The target is the molybdopterin synthase sulfur carrier subunit from Bursaphelenchus.

Target sequence: MPVKVLLFGKAAELAGKKETFLEVHGEIRYETLLSNVFDSLPELNTIRENCVIAVDQKYGSTNEWFHIKDNTEIAIIPPLSGG

Starting antibody Fv, numbered sequentially along each chain: VH: EVQLVESGGGLIQPGGSLRLSCAASGLTIDDYTFSWVRQAPGKGLEWVSVIFSPTFALYADSVKGRFTISRDNSKNTLYLQMNSLRAEDTAVYYCARHENGLDSWGQGTLVTVSS VL: DIQMTQSPSSLSASVGDRVTITCQASQDILYLLNWYQQKPGKAPKLLIYDADTLHTGVPSRFSGSGSGTDFTFTISSLQPEDIATYYCQQHKYFPLTFGQGTRLEIK

Structure prediction before any mutation:
């Protein structure tokens, strides 16, 4: 089953939607997850460096492992100020 | 004009609970992202929590599992439910809007956790 | 967590002086750094966002610069009303973190 991806602020604006779905499952490091998410959403490339990802409302780090399941929610969080 | 007014602070014993309110005017809270930021007496600023939507919020590790940020759009008000309070939670609590930085702050409400 | 280190922790200067405060991040935060002013007994007030952009209504004597890990806040000509504590704050990563503050006094 695809996994839900929540989009906020500028990310939602650029994508034209507040949620989408991606095929990502199993054990994955933050950096690999970030790459998979943004490769699937090329319309977000202009803000990619500024965004962070949360998994089930936990903010991630470069070396952290995540277990992605069918009920996992991934959030793309853009910069909190405009610019 | 945007205004944020915190209330609900007071003196509480360790282990107690309080709910802080942040009443907003001059904006619709559903349109913006908000944080709670606290400041212990004589100390610096510490981020506590941010709310992005009714179902999505983030918390500092020091409060995770004890505090819940929420909002009631019908009252144009944010809340911080604080449970299992500790002495180290003693601080002035500010609500603040994220627009370009934390550009609007309330006046703060003091929470004192002491025996 | 991103540690934000301000220098100096306190300083005294005369009216009309140029004042400089620095802020160093423990890792690259791009330009995602804000500066706040806090007067005693008051809430913080945003001065500069995203390293160098002056918030609406803030006097032009305030400015900011920098990117990556090293940032500078400057008051070009210190005024008596600038007595305050100044904080930097990064918003690249969660948790959001503030510098420890710089207390500015008038000689």
């Amino acid at each position: 089953m695809p996994v839900k991806v929540l989009l906020f602020g500028k990310a939602a604006e650029l994508a034209g939607k507040k949620e989408t779905f991606l095929e990502v499952h199993g054990e994955i490091r933050y950096e690999t997850l970030l790459s998979n998410v943004f490769d699937s959403l090329p319309e977000l490339n202009t803000i990619r460096e500024n965004c962070v990802i949360a998994v089930d409302q936990k903010y991630g780090s470069t070396n952290e492992w995540f277990h992605i399941k069918d009920n996992t929610e991934i959030a793309i969080i853009p910069p909190l100020s405009g610019g | 004009e945007v205004q944020l007014v915190e209330s609900g602070g007071g003196l509480i014993q360790p282990g107690g609970s309080l709910r802080l309110s942040c009443a907003a005017s001059g904006l619709t809270i559903d349109d913006y992202t908000f944080s709670w930021v606290r400041q212990a007496p004589g100390k610096g600023l510490e981020w506590v929590s941010v709310i992005f939507s009714p179902t999505f919020a983030l918390y500092a590790d020091s409060v995770k599992g004890r505090f819940t940020i929420s909002r009631d759009n019908s009252k144009n008000t944010l809340y911080l439910q604080m449970n299992s309070l500790r002495a180290e939670d003693t601080a002035v609590y500010y609500c603040a809007r994220h627009e370009n930085g934390l550009d609007s702050w309330g006046q703060g409400t003091l929470v004192t956790v002491s025996s | 967590d991103i540690q934000m280190t301000q220098s100096p922790s306190s300083l005294s200067a005369s009216v009309g002086d140029r004042v400089t405060i620095t802020c160093q991040a423990s890792q690259d935060i791009l330009y995602l750094l804000n500066w706040y002013q806090q007067k005693p007994g008051k809430a913080p007030k945003l001065l500069i966002y995203d390293a160098d952009t002056l918030h609406t209504g803030v006097p032009s004597r305030f400015s900011g610069s920098g990117s990556g890990t090293d940032f500078t806040f400057t008051i070009s000509s210190l005024q008596p009303e600038d007595i305050a504590t100044y904080y930097c704050q990064q918003h690249k990563y969660f948790p959001l973190t503030f510098g420890q503050g710089t207390r500015l006094e008038i000689k």

All structures and effects on binding here are a prediction model's presumably reasonable guesses, with nothing measured.

Trial 1 makes VH Leu58Val + VL Asp50Lys + VL Phe94Leu, and predicted binding is much weaker. The model cannot place the variant reliably, so only the old contacts offer clues. VH Leu58 packs against target Gln57 and Tyr59, VL Asp50 hydrogen-bonds to target Ser81, and VL Phe94 lies against target Val52, Tyr59, Ile77 and Leu80. Smaller side chains may underfill these surfaces, and the charge reversal may spoil the hydrogen bond. The starting antibody remains the working design.

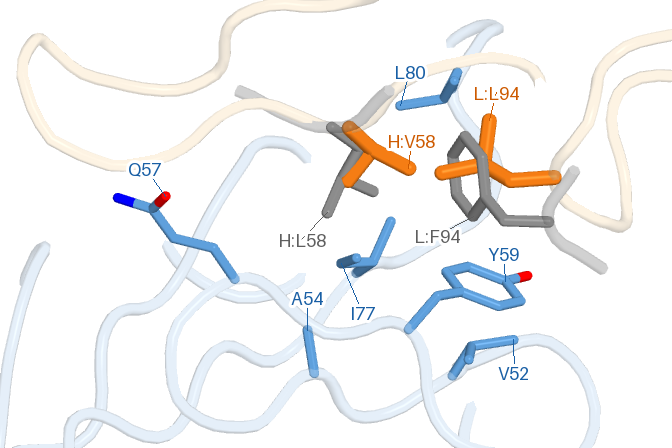
VL Phe94Leu and VH Leu58Val near target Val52, Gln57, Tyr59, Ile77 and Leu80, with old side chains gray, new ones orange and target residues blue. Each close-up shows one of several predicted models, with close polar atoms joined by dashes; the discussion ignores those that don't recur across predictions.

Trial 2, VH Phe56Ile + VL Tyr49Trp, is predicted to diminish binding sharply, and the binding mode becomes uncertain. VL Tyr49 is a framework residue with no lasting target contact, whereas VH Phe56 in CDR-H2 rests on target Phe8, Gln57 and Ala75. Exchanging that flat ring for a branched side chain is the likelier cause, although an indirect effect of tryptophan is possible. Neither mutation is kept.

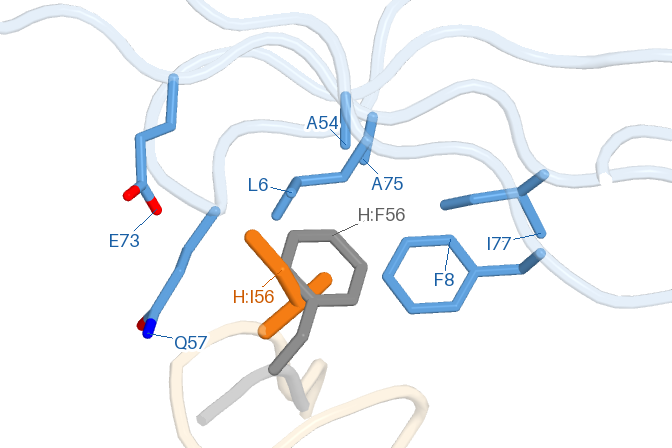
VH Phe56Ile beside target Leu6, Phe8, Gln57 and Ala75.

Trial 3 combines VH Thr55Ser + VH Ala57Thr + VL Lys92Arg + VL Phe94Leu, which the calculation strongly disfavors. No dependable complex emerges. In the working design, VH Thr55 and Ala57 bond to target Gln57 through their backbones, and VL Lys92 bonds to the backbone of target Glu49. The new residues could in principle do the same. Suspicion therefore falls on VL Phe94Leu, shared with trial 1 but never tested alone. The set is dropped.

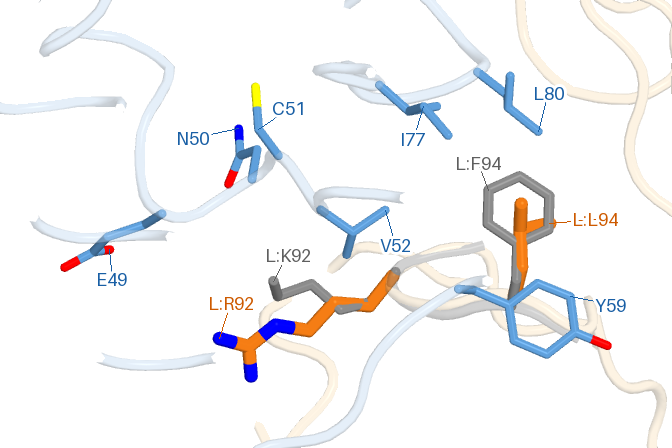
VL Phe94Leu and VL Lys92Arg, overlaid on the earlier design's pose, near target Glu49, Val52, Tyr59, Ile77 and Leu80.

In trial 4, VL Leu30Glu + VL Phe94Pro is predicted to bind far worse, again without a trustworthy placement. VL Leu30 lies against target Glu49 and Asn50, so glutamate there could meet a repelling charge. Proline at VL 94 removes the aromatic ring and constrains the CDR-L3 backbone. Either could account for the result, and the working design stands.

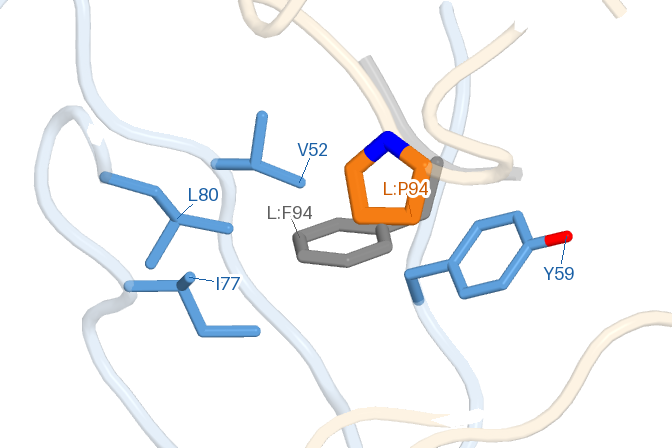
VL Phe94Pro near target Val52, Tyr59, Ile77 and Leu80.

Trial 5 introduces VH Gly101Ala + VL Leu32Asn and is predicted to be harmful. VH 101 stays at the fringe, with alanine grazing target Leu80 as well as Ser81. VL Leu32 packs on target Asn50 and Pro79, while the asparagine replacing it only hydrogen-bonds to Asn50. VL Leu30 also loses its packing on target Asn50. The new polar bond apparently fails to repay the lost packing, and the pair is set aside.

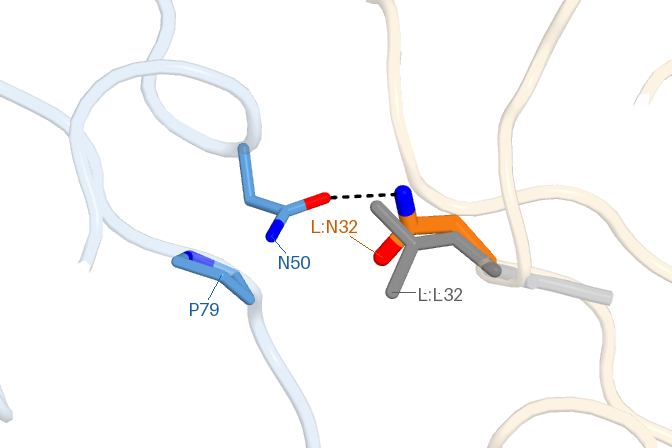
VL Leu32Asn beside target Asn50 and Pro79.

Trial 6 makes VH Asp31Asn + VL His91Asn, and predicted binding is stronger. VH 31 has no persistent target contact before or after. In CDR-L3, VL His91 packs against target Pro79, but asparagine only brushes Pro79 and Leu80, and VL Leu96 loosens its contact with target Leu80. These thinner contacts do not explain the gain. Both mutations enter the working design.

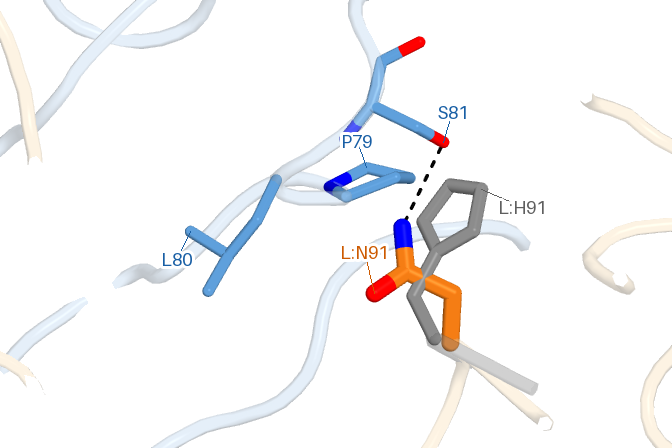
VL His91Asn near target Pro79, Leu80 and Ser81.

Trial 7, VH Asn100Thr + VL Asn91Phe + VL Leu96Phe, is predicted to be very harmful. All these positions go from glancing contact to packing: VH Thr100 on target Gly82, VL Phe91 on target Leu80 and Ser81, and VL Phe96 on target Tyr59 and Leu80. VH Gly101 and VL Asn34 add hydrogen bonds to the target's tail backbone.

Elsewhere, however, target Tyr59 loses its packing with VH Trp47 and its bond to the VH Tyr59 backbone, and VL Leu30 leaves target Asn50. Added bulk around the tail may shift the target away from its other supports. Nothing is carried forward.

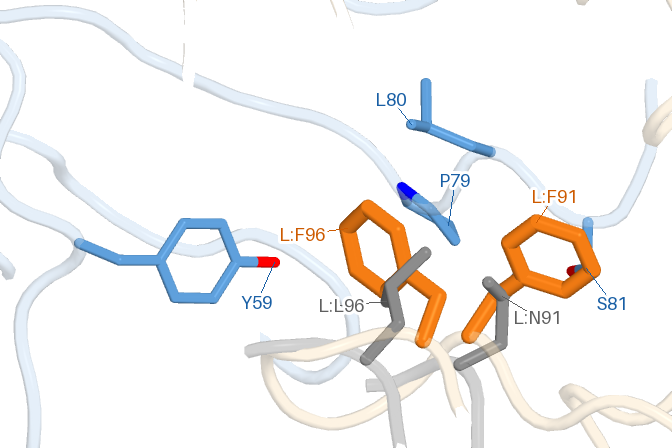
VL Asn91Phe and VL Leu96Phe around target Tyr59, Pro79, Leu80 and Ser81.

With VH Phe52Tyr + VL Asn91His + VL Phe94Gly, trial 8 is predicted to bind worse. VH Tyr52 keeps phenylalanine's contacts with target Phe8 and Ile77 but loses Leu80. The restored VL His91 packs on target Pro79 and Leu80 and bonds to the Leu80 backbone. VL Gly94 gives up a broad hydrophobic contact and merely skims target Tyr59, which also loses VL Pro95 and the VH Tyr59 backbone bond. These losses seem to outweigh new packing by VH Phe56 on target Ile77 and VH Leu102 on target Leu80. The working design is unchanged.

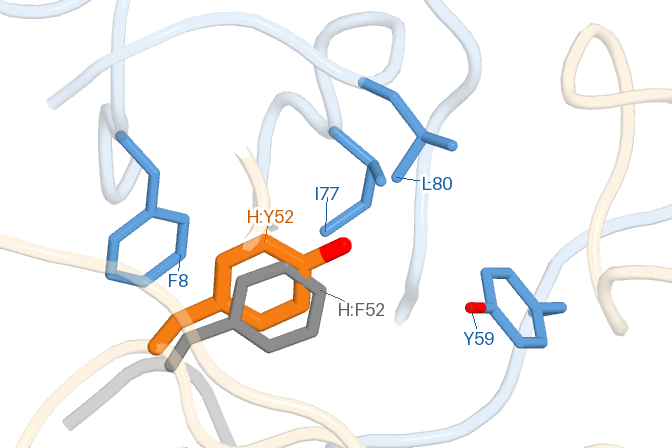
VH Phe52Tyr near target Phe8, Tyr59, Ile77 and Leu80.

Trial 9 tests VH Phe52Gly + VL Leu96Gly, and the calculation heavily disfavors it, settling on no clear binding mode. VH Phe52 covers target Phe8, Ile77 and Leu80, while VL Leu96 is at the edge of target Leu80. Removing both side chains probably leaves hydrophobic surface uncovered and makes the loops more flexible. The pair is discarded.

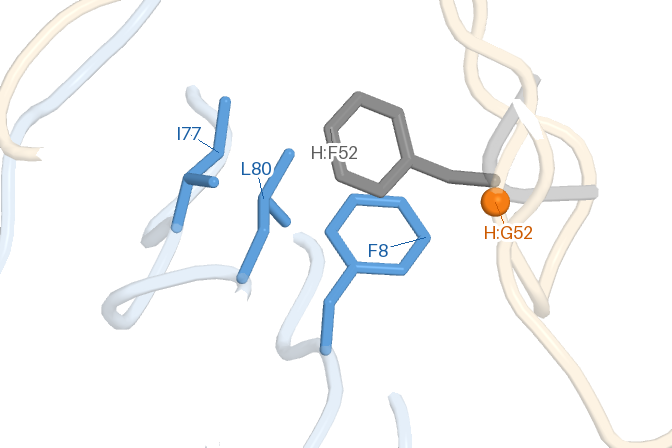
VH Phe52Gly, superimposed on the earlier design's pose, with target Phe8, Ile77 and Leu80.

Trial 10, VH Phe56Tyr + VH Leu102Met + VL Leu30Arg, is predicted to boost binding. VH Tyr56 preserves the ring's packing on target Leu6, Phe8, Gln57 and Ala75, and neither residue at VH 102 makes steady target contact. VL Arg30 still lies against target Glu49, and it hydrogen-bonds to target Asn50 where leucine only packed. A positive charge plausibly suits this acidic, polar edge, consistent with the glutamate result in trial 4, though arginine's share is not isolated. The whole set joins the working design.

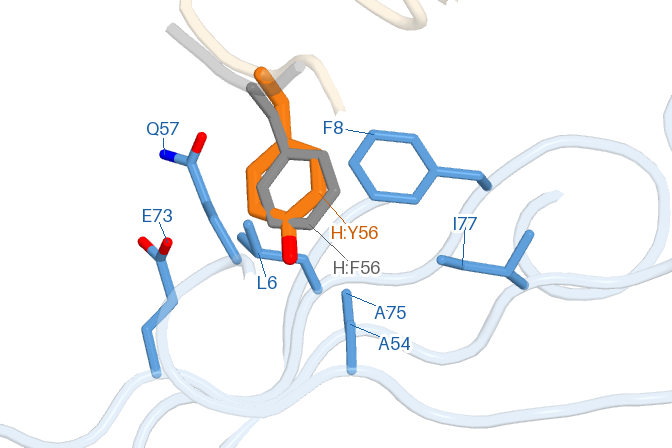
VH Phe56Tyr beside target Leu6, Phe8, Gln57 and Ala75.

For trial 11, VH Leu58Asn + VH Glu99Tyr, predicted binding is far weaker and the complex is unresolved. Asparagine is a poor substitute for leucine's nonpolar packing on target Gln57 and Tyr59. VH Glu99 in CDR-H3 forms a backbone-to-backbone bond with target Gly82, which a bulky tyrosine could disturb by reshaping the loop. Neither mutation is retained.

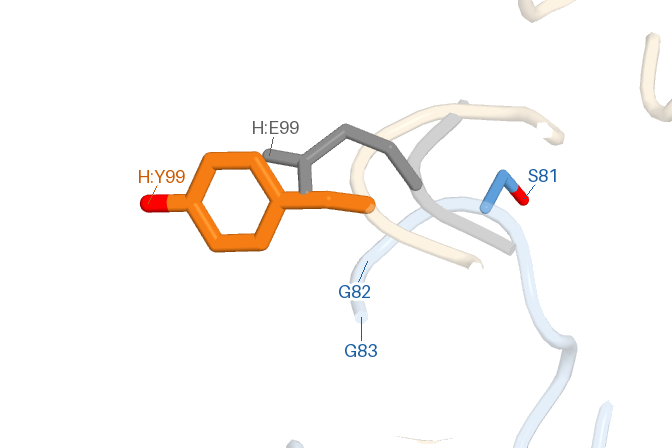
VH Glu99Tyr near target Ser81, Gly82 and Gly83.

Trial 12 brings in VH Tyr32Ser + VH Thr33Val + VH Phe52Met + VH Pro54Asn and is predicted to be helpful. VH Ser32 gives up tyrosine's faint contact with target Gly82, and VH 54 has no stable target contact either way. VH Val33 packs on target Leu80, which threonine only grazed, while VH Met52 keeps the contacts with target Phe8, Ile77 and Leu80. The VH Ala57 backbone regains its bond to target Gln57. Replacing threonine's hydroxyl with a methyl, alongside a flexible methionine, may give the target leucine a snugger nonpolar seat. This variant becomes the working design.

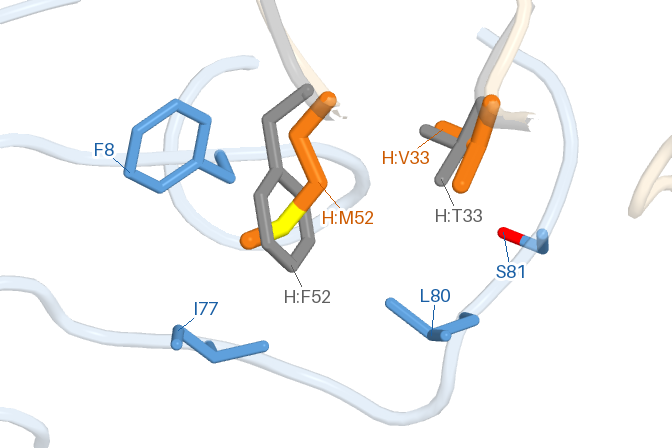
VH Phe52Met and VH Thr33Val near target Phe8, Ile77, Leu80 and Ser81.

Trial 13 makes VH Tyr56Lys + VH His98Arg + VL Lys92Ala, predicted to diminish binding greatly. The new arrangement is too uncertain to read. Lysine would put a charge on the largely hydrophobic patch covered by VH Tyr56. Arginine may fit poorly where VH His98 packs on target Leu80 and makes a backbone bond with Gly82. Alanine cannot supply the VL Lys92 side-chain bond to the target Glu49 backbone. None is adopted.

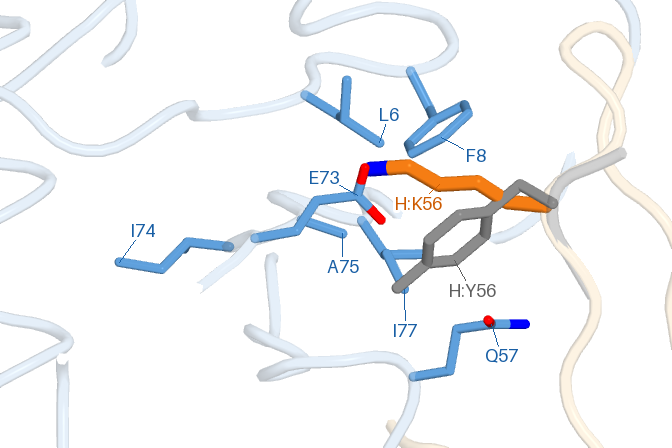
VH Tyr56Lys, laid over the earlier design's pose, near target Leu6, Phe8, Gln57, Ala75 and Ile77.

In trial 14, VL Tyr31Leu + VL Leu96Glu is predicted to bind much worse. VL Leu31 loses tyrosine's hydrogen bond to target Asn50 and finds no regular contact in its place. VL Glu96 just reaches target Leu80, as leucine does, but likely pays a cost for holding a charge in nonpolar surroundings. A regained bond from the VH Thr55 backbone to target Gln57 does not compensate, and the working design holds.

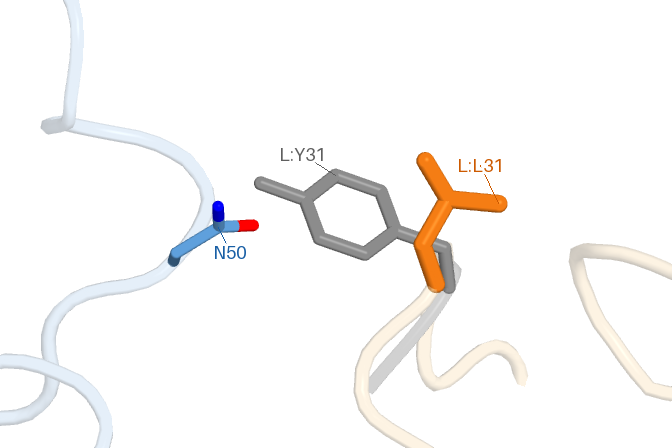
VL Tyr31Leu beside target Asn50.

Trial 15, VH Val33His + VH Ala57Leu + VH Leu58Tyr + VL Pro95Ser, is strongly disfavored by the calculation, which yields no reliable docking. Histidine may crowd target Leu80, where VH Val33 packs. Larger residues at VH 57 and 58 could upset the backbone bond to target Gln57 and the packing on Gln57 and Tyr59. Serine also removes the VL Pro95 ring that rests on target Tyr59. The causes cannot be separated, and the set is dropped.

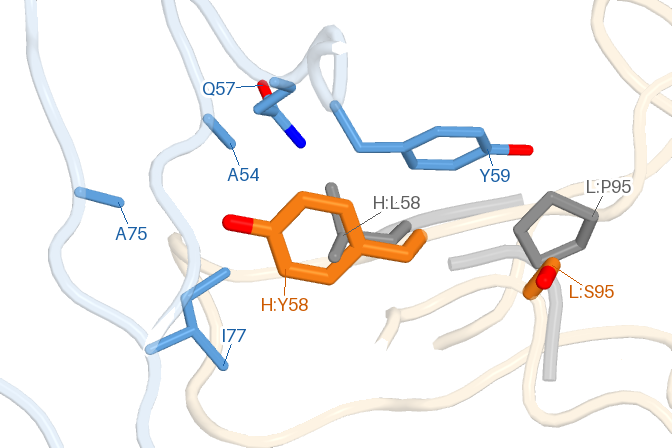
VH Leu58Tyr and VL Pro95Ser, placed on the earlier design's pose, near target Ala54, Gln57 and Tyr59.

Trial 16 makes VH Asn31Leu + VH Tyr56Phe + VL Leu32Met + VL Leu96Met, and predicted binding is much weaker, with the target's position in doubt. VH Asn31 and VL Leu96 only brush target Gly83 and Leu80, respectively, and phenylalanine at VH 56 packed well in earlier designs. Methionine may match target Asn50 and Pro79 less well than VL Leu32 does, but the contacts do not explain so large a loss. These mutations are not kept.

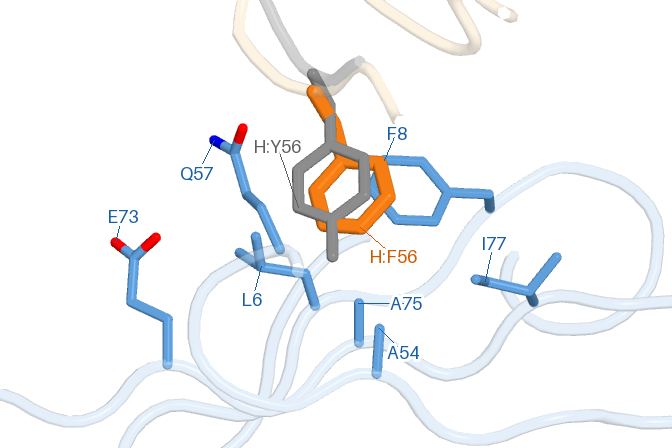
VH Tyr56Phe beside target Leu6, Phe8, Gln57 and Ala75.

The best design overall comes from trial 12 and includes the mutations of trials 6 and 10. It is predicted to bind far better than the start, with a confidently modelled interface.

Final design: VH: EVQLVESGGGLIQPGGSLRLSCAASGLTIDNSVFSWVRQAPGKGLEWVSVIMSNTYALYADSVKGRFTISRDNSKNTLYLQMNSLRAEDTAVYYCARHENGMDSWGQGTLVTVSS VL: DIQMTQSPSSLSASVGDRVTITCQASQDIRYLLNWYQQKPGKAPKLLIYDADTLHTGVPSRFSGSGSGTDFTFTISSLQPEDIATYYCQQNKYFPLTFGQGTRLEIK

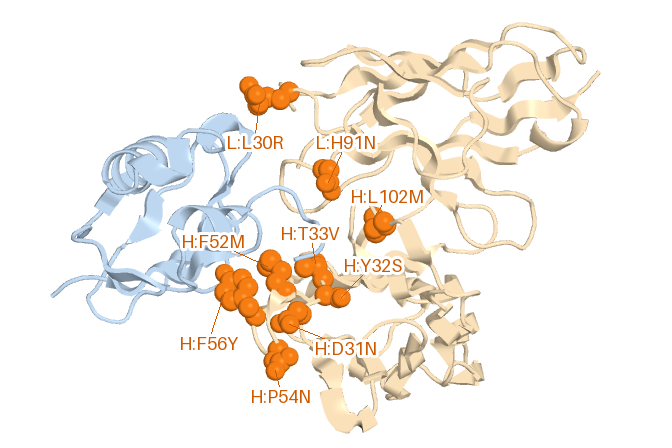
The whole final complex, with the target pale blue, the binder pale orange and side chains that differ from the start as orange spheres.

Every trial changes several residues, so the preferences of single positions are inferred. The predictions favor nonpolar cover for target Leu80 and the neighboring strands. That means valine at VH 33, methionine or phenylalanine at VH 52, and phenylalanine at VL 94, with VH Val50 and His98 also enclosing Leu80. An aromatic ring at VH 56, tyrosine in the best design, covers target Leu6, Phe8, Gln57 and Ala75. VH Leu58, VL Pro95 and the backbones of VH 57 and 59 hold the stretch around target Gln57 and Tyr59, while VL Tyr93 packs on target Val52.

At target Glu49 and Asn50, the predictions favor hydrogen-bond donors, namely VL Arg30, Tyr31 and Lys92, with VL Leu32 bridging to target Pro79. They disfavor variants that shrink VL 94, strip the VH 52 side chain, replace VH Leu58 or remove the ring at VH 56. They also argue against acid near target Glu49, charge on the hydrophobic patches, and added bulk at VL 91 and 96, where new contacts come with the loss of established ones.